# Side-chain changes in a nanobody against a truncated hemoglobin

The target was a group 1 truncated hemoglobin from Oligoflexus.

Target sequence: MSVYEDIGEERLGRIVRTFYDRVFQDPMLAHFFMNLDHEHLIAMQVDFVRSMLGGPQRYRGKPLEVIHDPMIIRPPHFRRRQRILQETMEEHGLTAEVVAYWLKQEERLKPLIMKDQTSCADP

Starting nanobody, numbered sequentially along the chain: EVQLVESGGGLVQAGGSLRLFCAASGFPVRDEIMAWLRQAPGKRREWVALIFPGGNTEYADSVKDRFTISRDNAKNTVSLQMNSLKPEDTAIYFCARLRPGDGTLWGQGTQVTVSS

Predicted starting complex, target first:
């Protein structure tokens, strides 16, 4: 049984929304998201997380783009983000095993999300 | 001991197809998040396709409906079927096993060149 099935669609949606609402208001993180369409971002993130956790690809034939999380630029921001995500998951009743699994997948995707610090390229 | 080796790159006319292969050794691909990325001259490396342990896949908008990532657990390979190729698809294509920090395993890359 997938981690998605353990969480369920409705609770997954609430966790992702609550997480991003907190990130959008977080003093350390908010500025990364000021110029983005928040509702669109949340919707795309729900679809991506569902796929990541083994849920159905409900819109087969329609692209699910890997959403680069713009706040994962520096290690302190990533650590703050992961703390908020963990607290949100725990408040929604996820078991320690499910929380650890979700956080592990986020860590695996970090190379696609985090900007490489070896480049002299600007933000 | 762990290794990824890409193959299948080459020169192809616009509108053509290629299939890339990534042979993994030292670990089972079915348990990993495997990815294809590409790097065009003068550009940053960008992701192209992902396949999760459960078999779900994700694609960048630029390759949606043209590229298909797949996995053969028995042969321990990951492949990328590339159809309807365009000159802007010209790049070095890399297979990767995604891990936190500097734990990501990369292949050496295979060149794909699409001529108009």

All structures and binding effects described here were computed rather than measured.

## Round 1: E32D

With E32D in CDR1, binding to the target was predicted to be better. The binder's E32 had formed a salt bridge with target R108, which the shorter aspartate hardly reached. Elsewhere, binder E58 lost contact with target L64, and binder R99 no longer lay close to R108. Relief of that repulsion between arginines may have helped, although the contacts gave no clear explanation. D32 was carried forward.

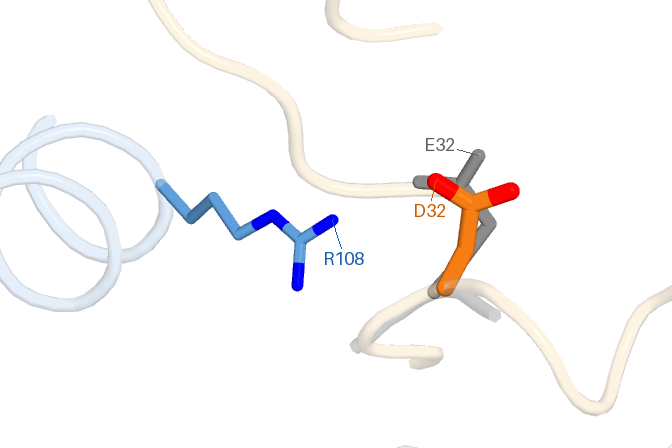
E32D beside target R108, with the old side chain in gray, the new one in orange and target residues in blue. In every panel, a dashed line is a polar contact in that particular model; the text goes by what most predictions agree on, which may be fewer bonds.

## Round 2: N56Q

The N56Q mutation in CDR2 severely compromised predicted affinity. The binder's N56 had hydrogen-bonded to the backbone of target S51 and G55 while resting against S51 and Q57. Glutamine offered the same amide one carbon farther out, yet the variant had no reliable binding pose. Backbone partners have little freedom to adjust, so the amide's reach probably mattered. N56 stayed.

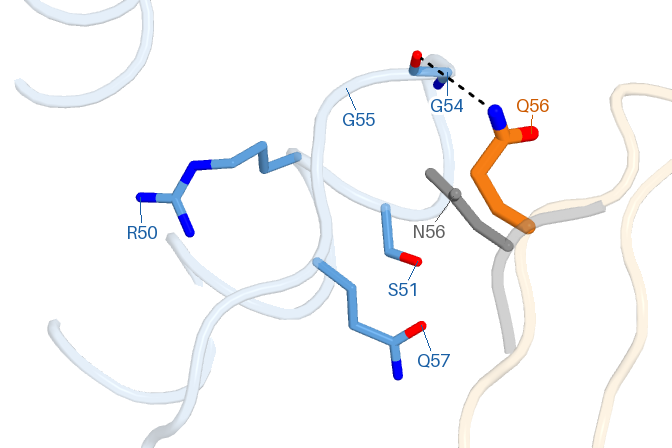
N56Q with target S51, G55 and Q57.

## Round 3: N56Y

The N56Y variant's modelled grip on the target was far looser than before. A large aromatic ring replaced the compact amide that had bonded to target S51 and G55, and no dependable pose emerged. Tyrosine can form hydrogen bonds, but its distant hydroxyl was presumably ill placed to reproduce these. The change was dropped.

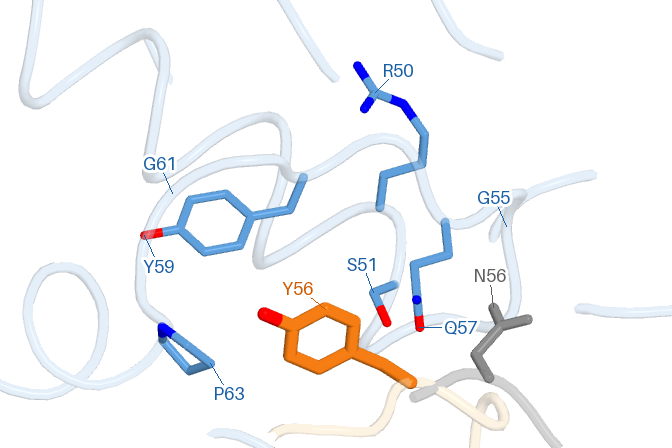
N56Y with target S51, G55, Q57 and Y59.

## Round 4: P100H

Incorporating P100H in CDR3 was expected to reduce affinity sharply. The binder's proline had lain against target E107 and R108, whereas the histidine variant could not be placed with confidence. The larger imidazole ring may have been hard to accommodate beside that helix, though this remained conjecture. P100 was retained.

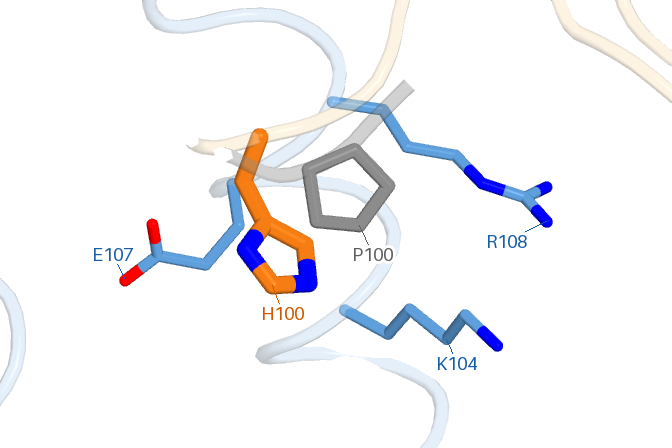
P100H with target K104, E107 and R108.

## Round 5: E58Q

Taken alone, the E58Q variant was predicted to bind more tightly than the best design so far. Both side chains at this CDR2 position lay against target F48 and S51 and hydrogen-bonded to S51. Binder R44 also gained a contact with target I72. A neutral amide is cheaper to withdraw from water than a carboxylate, which may have suited a site beside the nonpolar F48. Q58 joined D32.

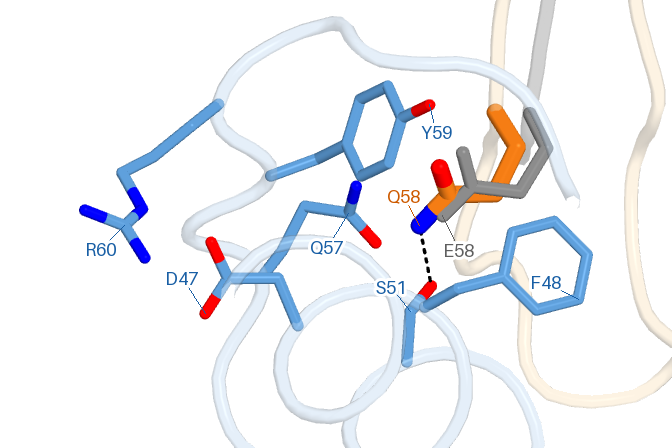
E58Q with target D47, F48 and S51.

## Round 6: N56A

With N56A, binding was likely to be much poorer. Alanine removed the amide that had engaged the backbone of target S51 and G55, and the model settled on no convincing pose. Since a smaller residue fared as badly as the larger ones, crowding alone seemed an inadequate explanation. N56 was kept.

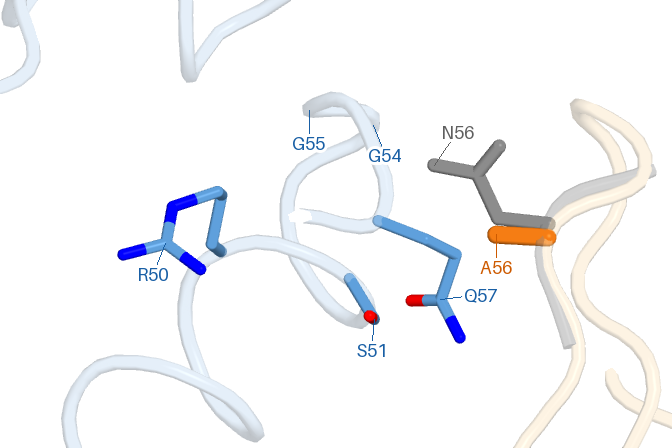
N56A with target S51, G54, G55 and Q57.

## Round 7: G54Y

The G54Y mutation in the binder's CDR2 boosted predicted affinity. Glycine had made no lasting contact. Tyrosine settled against the target's S2, L53, G54 and Y101 and hydrogen-bonded to the backbone of target V3, so the benefit plausibly came from covering unused surface with a ring and anchoring it through a polar bond.

The pose also shifted. Binder D31 gained a backbone hydrogen bond to target R108, D32 formed a salt bridge with that arginine, and binder N56 gained a hydrogen bond to target Q57. Binder L37 and R44 lost their respective contacts with target L112 and I72. Y54 was carried forward with D32 and Q58.

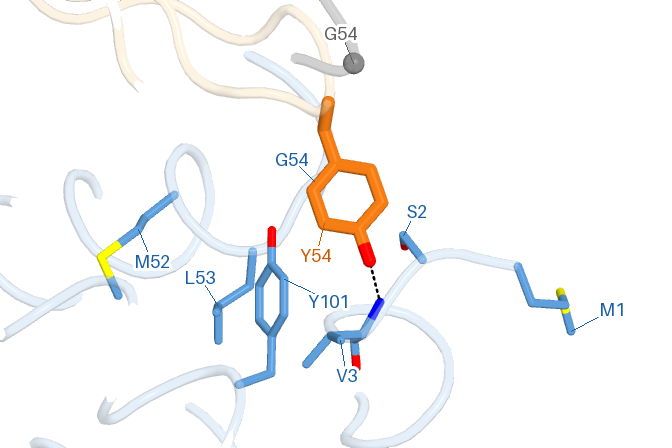
G54Y with target S2, V3, L53, G54 and Y101.

## Round 8: P100I

The P100I variant's computed grip was looser than before. Isoleucine touched target E107, as proline had. Binder R44 picked up target T118, and binder R99, which in the best design so far was again near target R108, moved away. These contacts did not explain the decline, although a branched hydrocarbon had little to offer a charged glutamate. P100 remained.

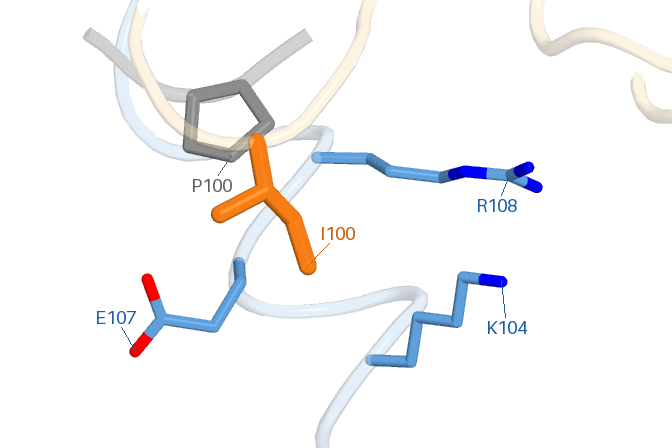
P100I with target K104, E107 and R108.

## Round 9: P100N

Incorporating P100N was expected to leave affinity about the same. Asparagine preserved the contact with target E107 and added a hydrogen bond to it. Such a bond can merely replace one made with water, so it need not bring a net gain. The position appeared to tolerate a compact polar residue, but proline was kept.

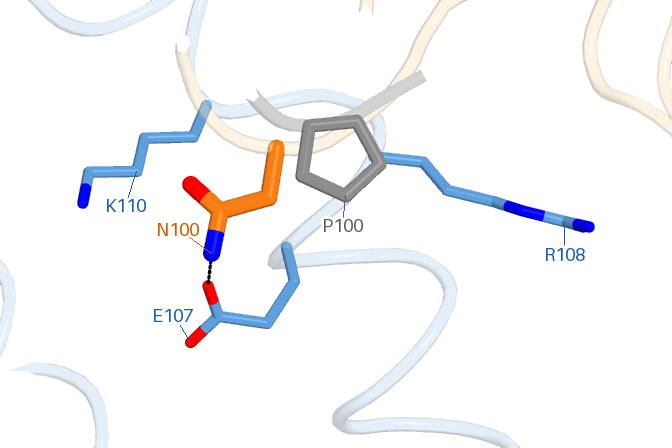
P100N with target E107, R108 and K110.

## Round 10: N56I

On its own, N56I was predicted to give much weaker binding than the best design so far. Binder N56 by then lay against target S51 and G54 and hydrogen-bonded to Q57 and the backbone of G55. Isoleucine's side chain, though broadly similar in size, could make neither bond, which probably explained why no trustworthy pose was found. The change was set aside.

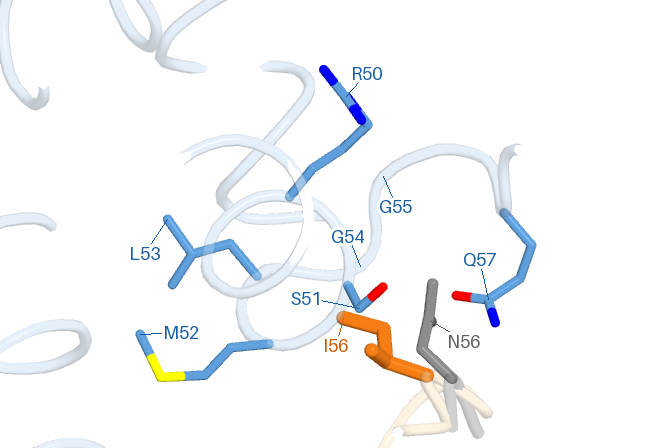
N56I laid onto the earlier design's pose, with target S51, G54, G55 and Q57.

## Round 11: L50I

With L50I in CDR2, binding was likely to be far poorer. Both isomers contacted target F48 and L112, but the pose shifted. Binder L37 regained target L112, while three hydrogen bonds disappeared: binder D31 to target R108, binder Y54 to target V3 and binder N56 to target Q57. Moving the branch closer to the backbone apparently reseated the nanobody at the expense of polar contacts elsewhere. L50 stayed.

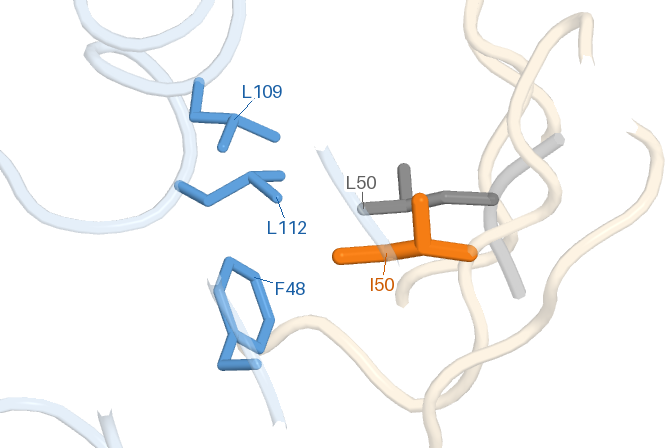
L50I with target F48, L109 and L112.

## Round 12: F52S

The F52S mutation in CDR2 greatly compromised computed affinity. The binder's phenylalanine had covered target F48, S51 and M52, a largely nonpolar patch well suited to an aromatic ring. With serine, the pose became uncertain. A small polar side chain presumably left that patch unfilled, and F52 was retained.

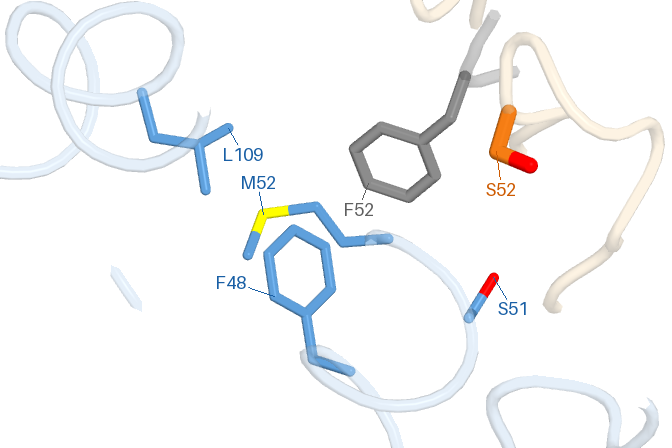
F52S with target F48, S51, M52 and L109.

## Round 13: Y54L

The Y54L variant's predicted grip was much looser than before. The binder's leucine only grazed target S2, L53 and G54, giving up tyrosine's contact with Y101 and its bond to V3. It seemed to lack both the reach and the polar tip for this site. Binder R99 also moved away from target R108, but the change was not kept.

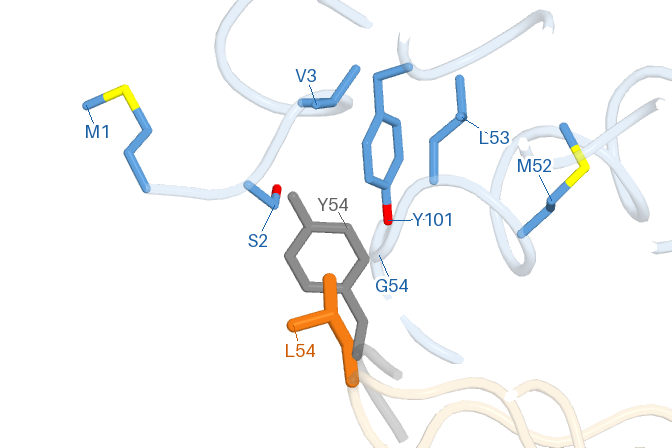
Y54L with target S2, V3, L53, G54 and Y101.

## Round 14: L98Q

Incorporating L98Q in CDR3 was expected to reduce affinity greatly. Leucine had rested on target L112, while glutamine touched R108 and P111 as well. Binder K64 gained target R60, binder W47 lost L112, and binder R99 drew away from R108. Despite its wider contacts, a polar amide was probably a poor substitute for leucine's close fit against L112. L98 was kept.

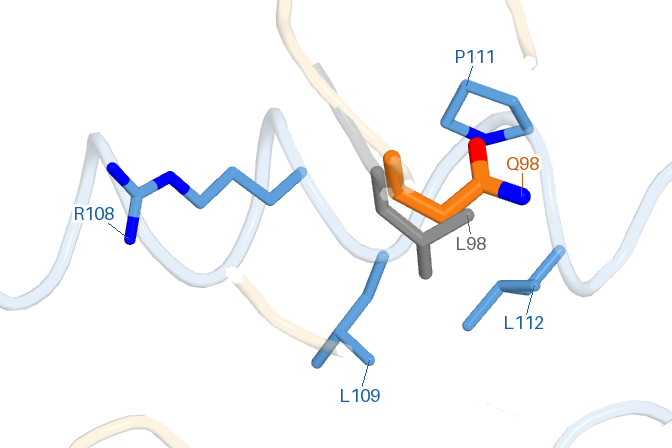
L98Q with target R108, P111 and L112.

## Round 15: L98I

By itself, L98I was predicted to bind far less tightly than the best design so far. The binder's isoleucine lost the contact with target L112 and only brushed R108, L109 and P111. Together with the glutamine result, this suggested that the site needed leucine's shape as well as its nonpolar character. L98 again stayed.

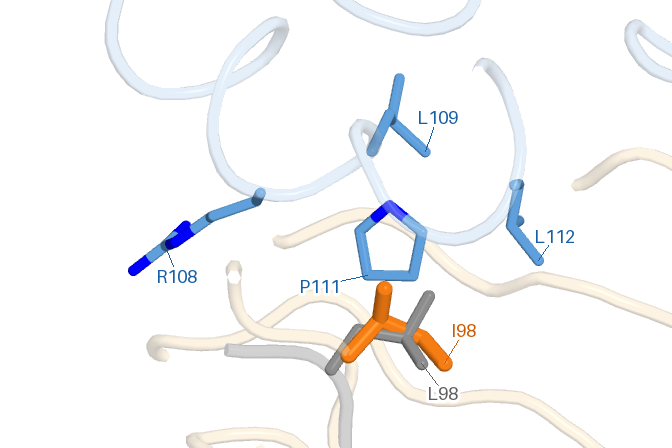
L98I with target R108, L109, P111 and L112.

## Round 16: R99W

With R99W in CDR3, binding was likely to be poorer. The binder's arginine had sat near the like-charged target R108. Tryptophan removed that pairing but made only glancing contact with target E107 and R108. The contacts did not account for the loss, and removing an apparent repulsion evidently did not guarantee a gain. R99 remained.

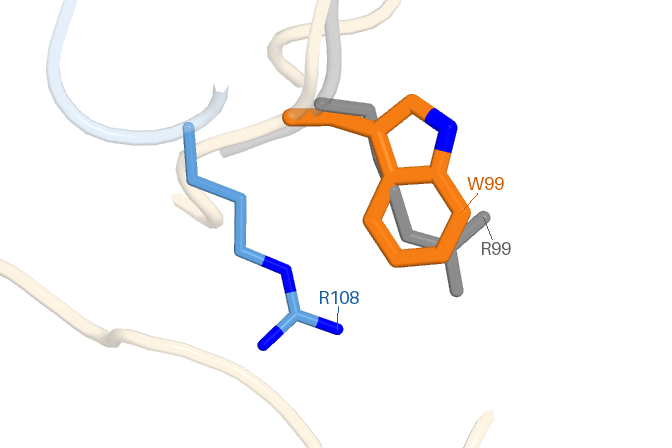
R99W beside target R108.

## Round 17: Y54I

The Y54I mutation heavily compromised modelled affinity. Of the binder tyrosine's partners, isoleucine retained only target G54, losing S2, L53, Y101 and the hydrogen bond to V3. As with leucine, binder R99 moved away from target R108, and the short hydrocarbon seemed unable to span the site. Y54 was retained.

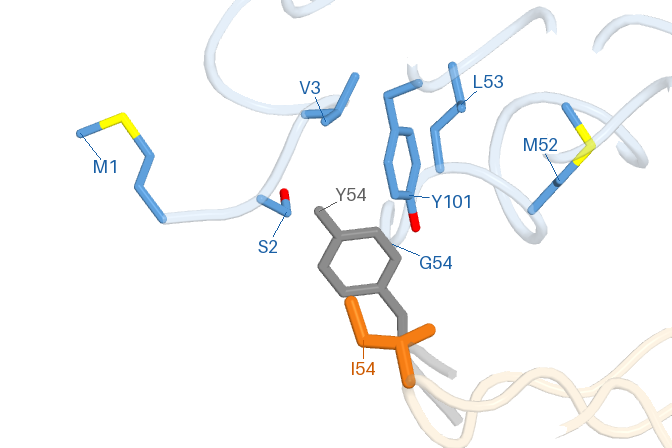
Y54I with target S2, V3, L53, G54 and Y101.

## Round 18: Y54F

The Y54F variant's computed grip was far looser than before. The binder's phenylalanine still met target L53 and G54, but lost S2, Y101 and the bond to V3. Binder L37 regained target L112, whereas binder D31 and D32 lost their bonds to target R108, and binder N56 its bond to target Q57. Because only a hydroxyl had been removed, that group appeared to anchor the ring and help hold the wider pose. Y54 stayed.

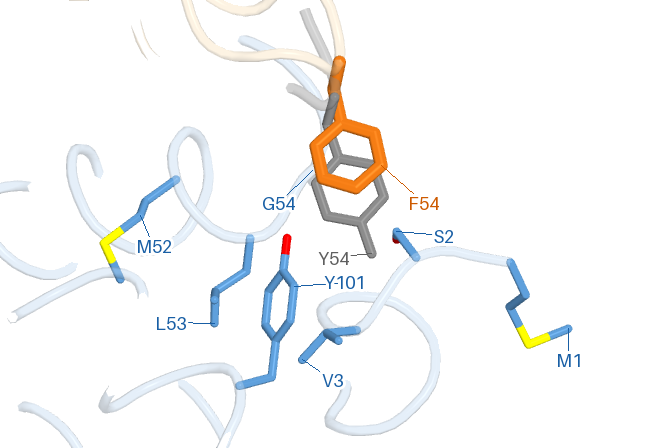
Y54F with target S2, V3, L53, G54 and Y101.

## Round 19: N56V

Incorporating N56V was expected to reduce affinity steeply. The binder's valine could not replace asparagine's hydrogen bonds to target G55 and Q57, and no credible pose was obtained. Like the other substitutions here, it pointed to a need for an amide at exactly asparagine's reach. N56 was kept.

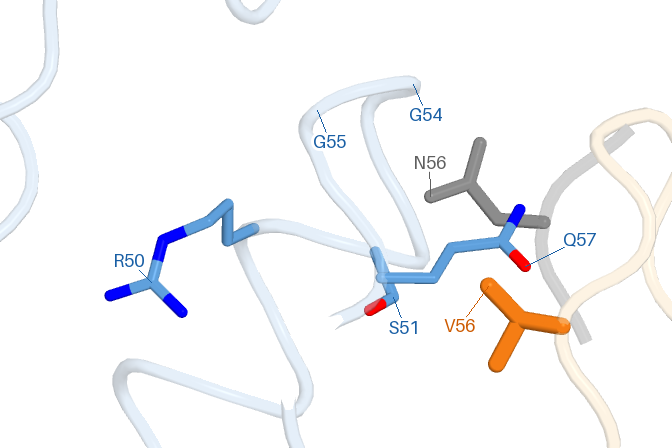
N56V with target S51, G54, G55 and Q57.

## What the predictions favored

The best design overall carried E32D/G54Y/E58Q. It was predicted to bind far better than the starting nanobody, with moderate confidence in the modelled interface.

Final sequence: EVQLVESGGGLVQAGGSLRLFCAASGFPVRDDIMAWLRQAPGKRREWVALIFPYGNTQYADSVKDRFTISRDNAKNTVSLQMNSLKPEDTAIYFCARLRPGDGTLWGQGTQVTVSS

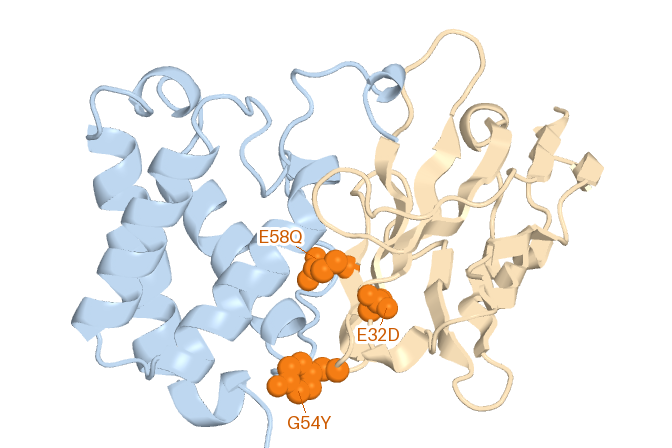
The final complex, with the target in pale blue, the binder in pale orange and side chains differing from the start as orange spheres.

The predictions favored a closely fitted nonpolar core: an aromatic ring at binder position 52 over target F48 and M52, and leucines at binder positions 50 and 98 against target L112. Binder I33 and W47 also contacted this face but were never varied.

Around that core, they favored precisely placed polar groups. Binder position 54 called for tyrosine, with its bond to the backbone of target V3, and position 56 for asparagine, bonded to target G55 and Q57. Neutral glutamine was preferred at binder position 58 beside target F48. Aspartate was preferred at binder position 32, where it paired with target R108 in the final pose. Proline or asparagine suited binder position 100 beside target E107.

The changes to avoid were isoleucine at binder position 50 or 98, serine at 52, glutamine at 98, tryptophan at 99, histidine or isoleucine at 100, and every tested replacement of Y54 or N56. Even chemically conservative swaps were predicted to be costly where shape or hydrogen-bond geometry appeared to set the fit.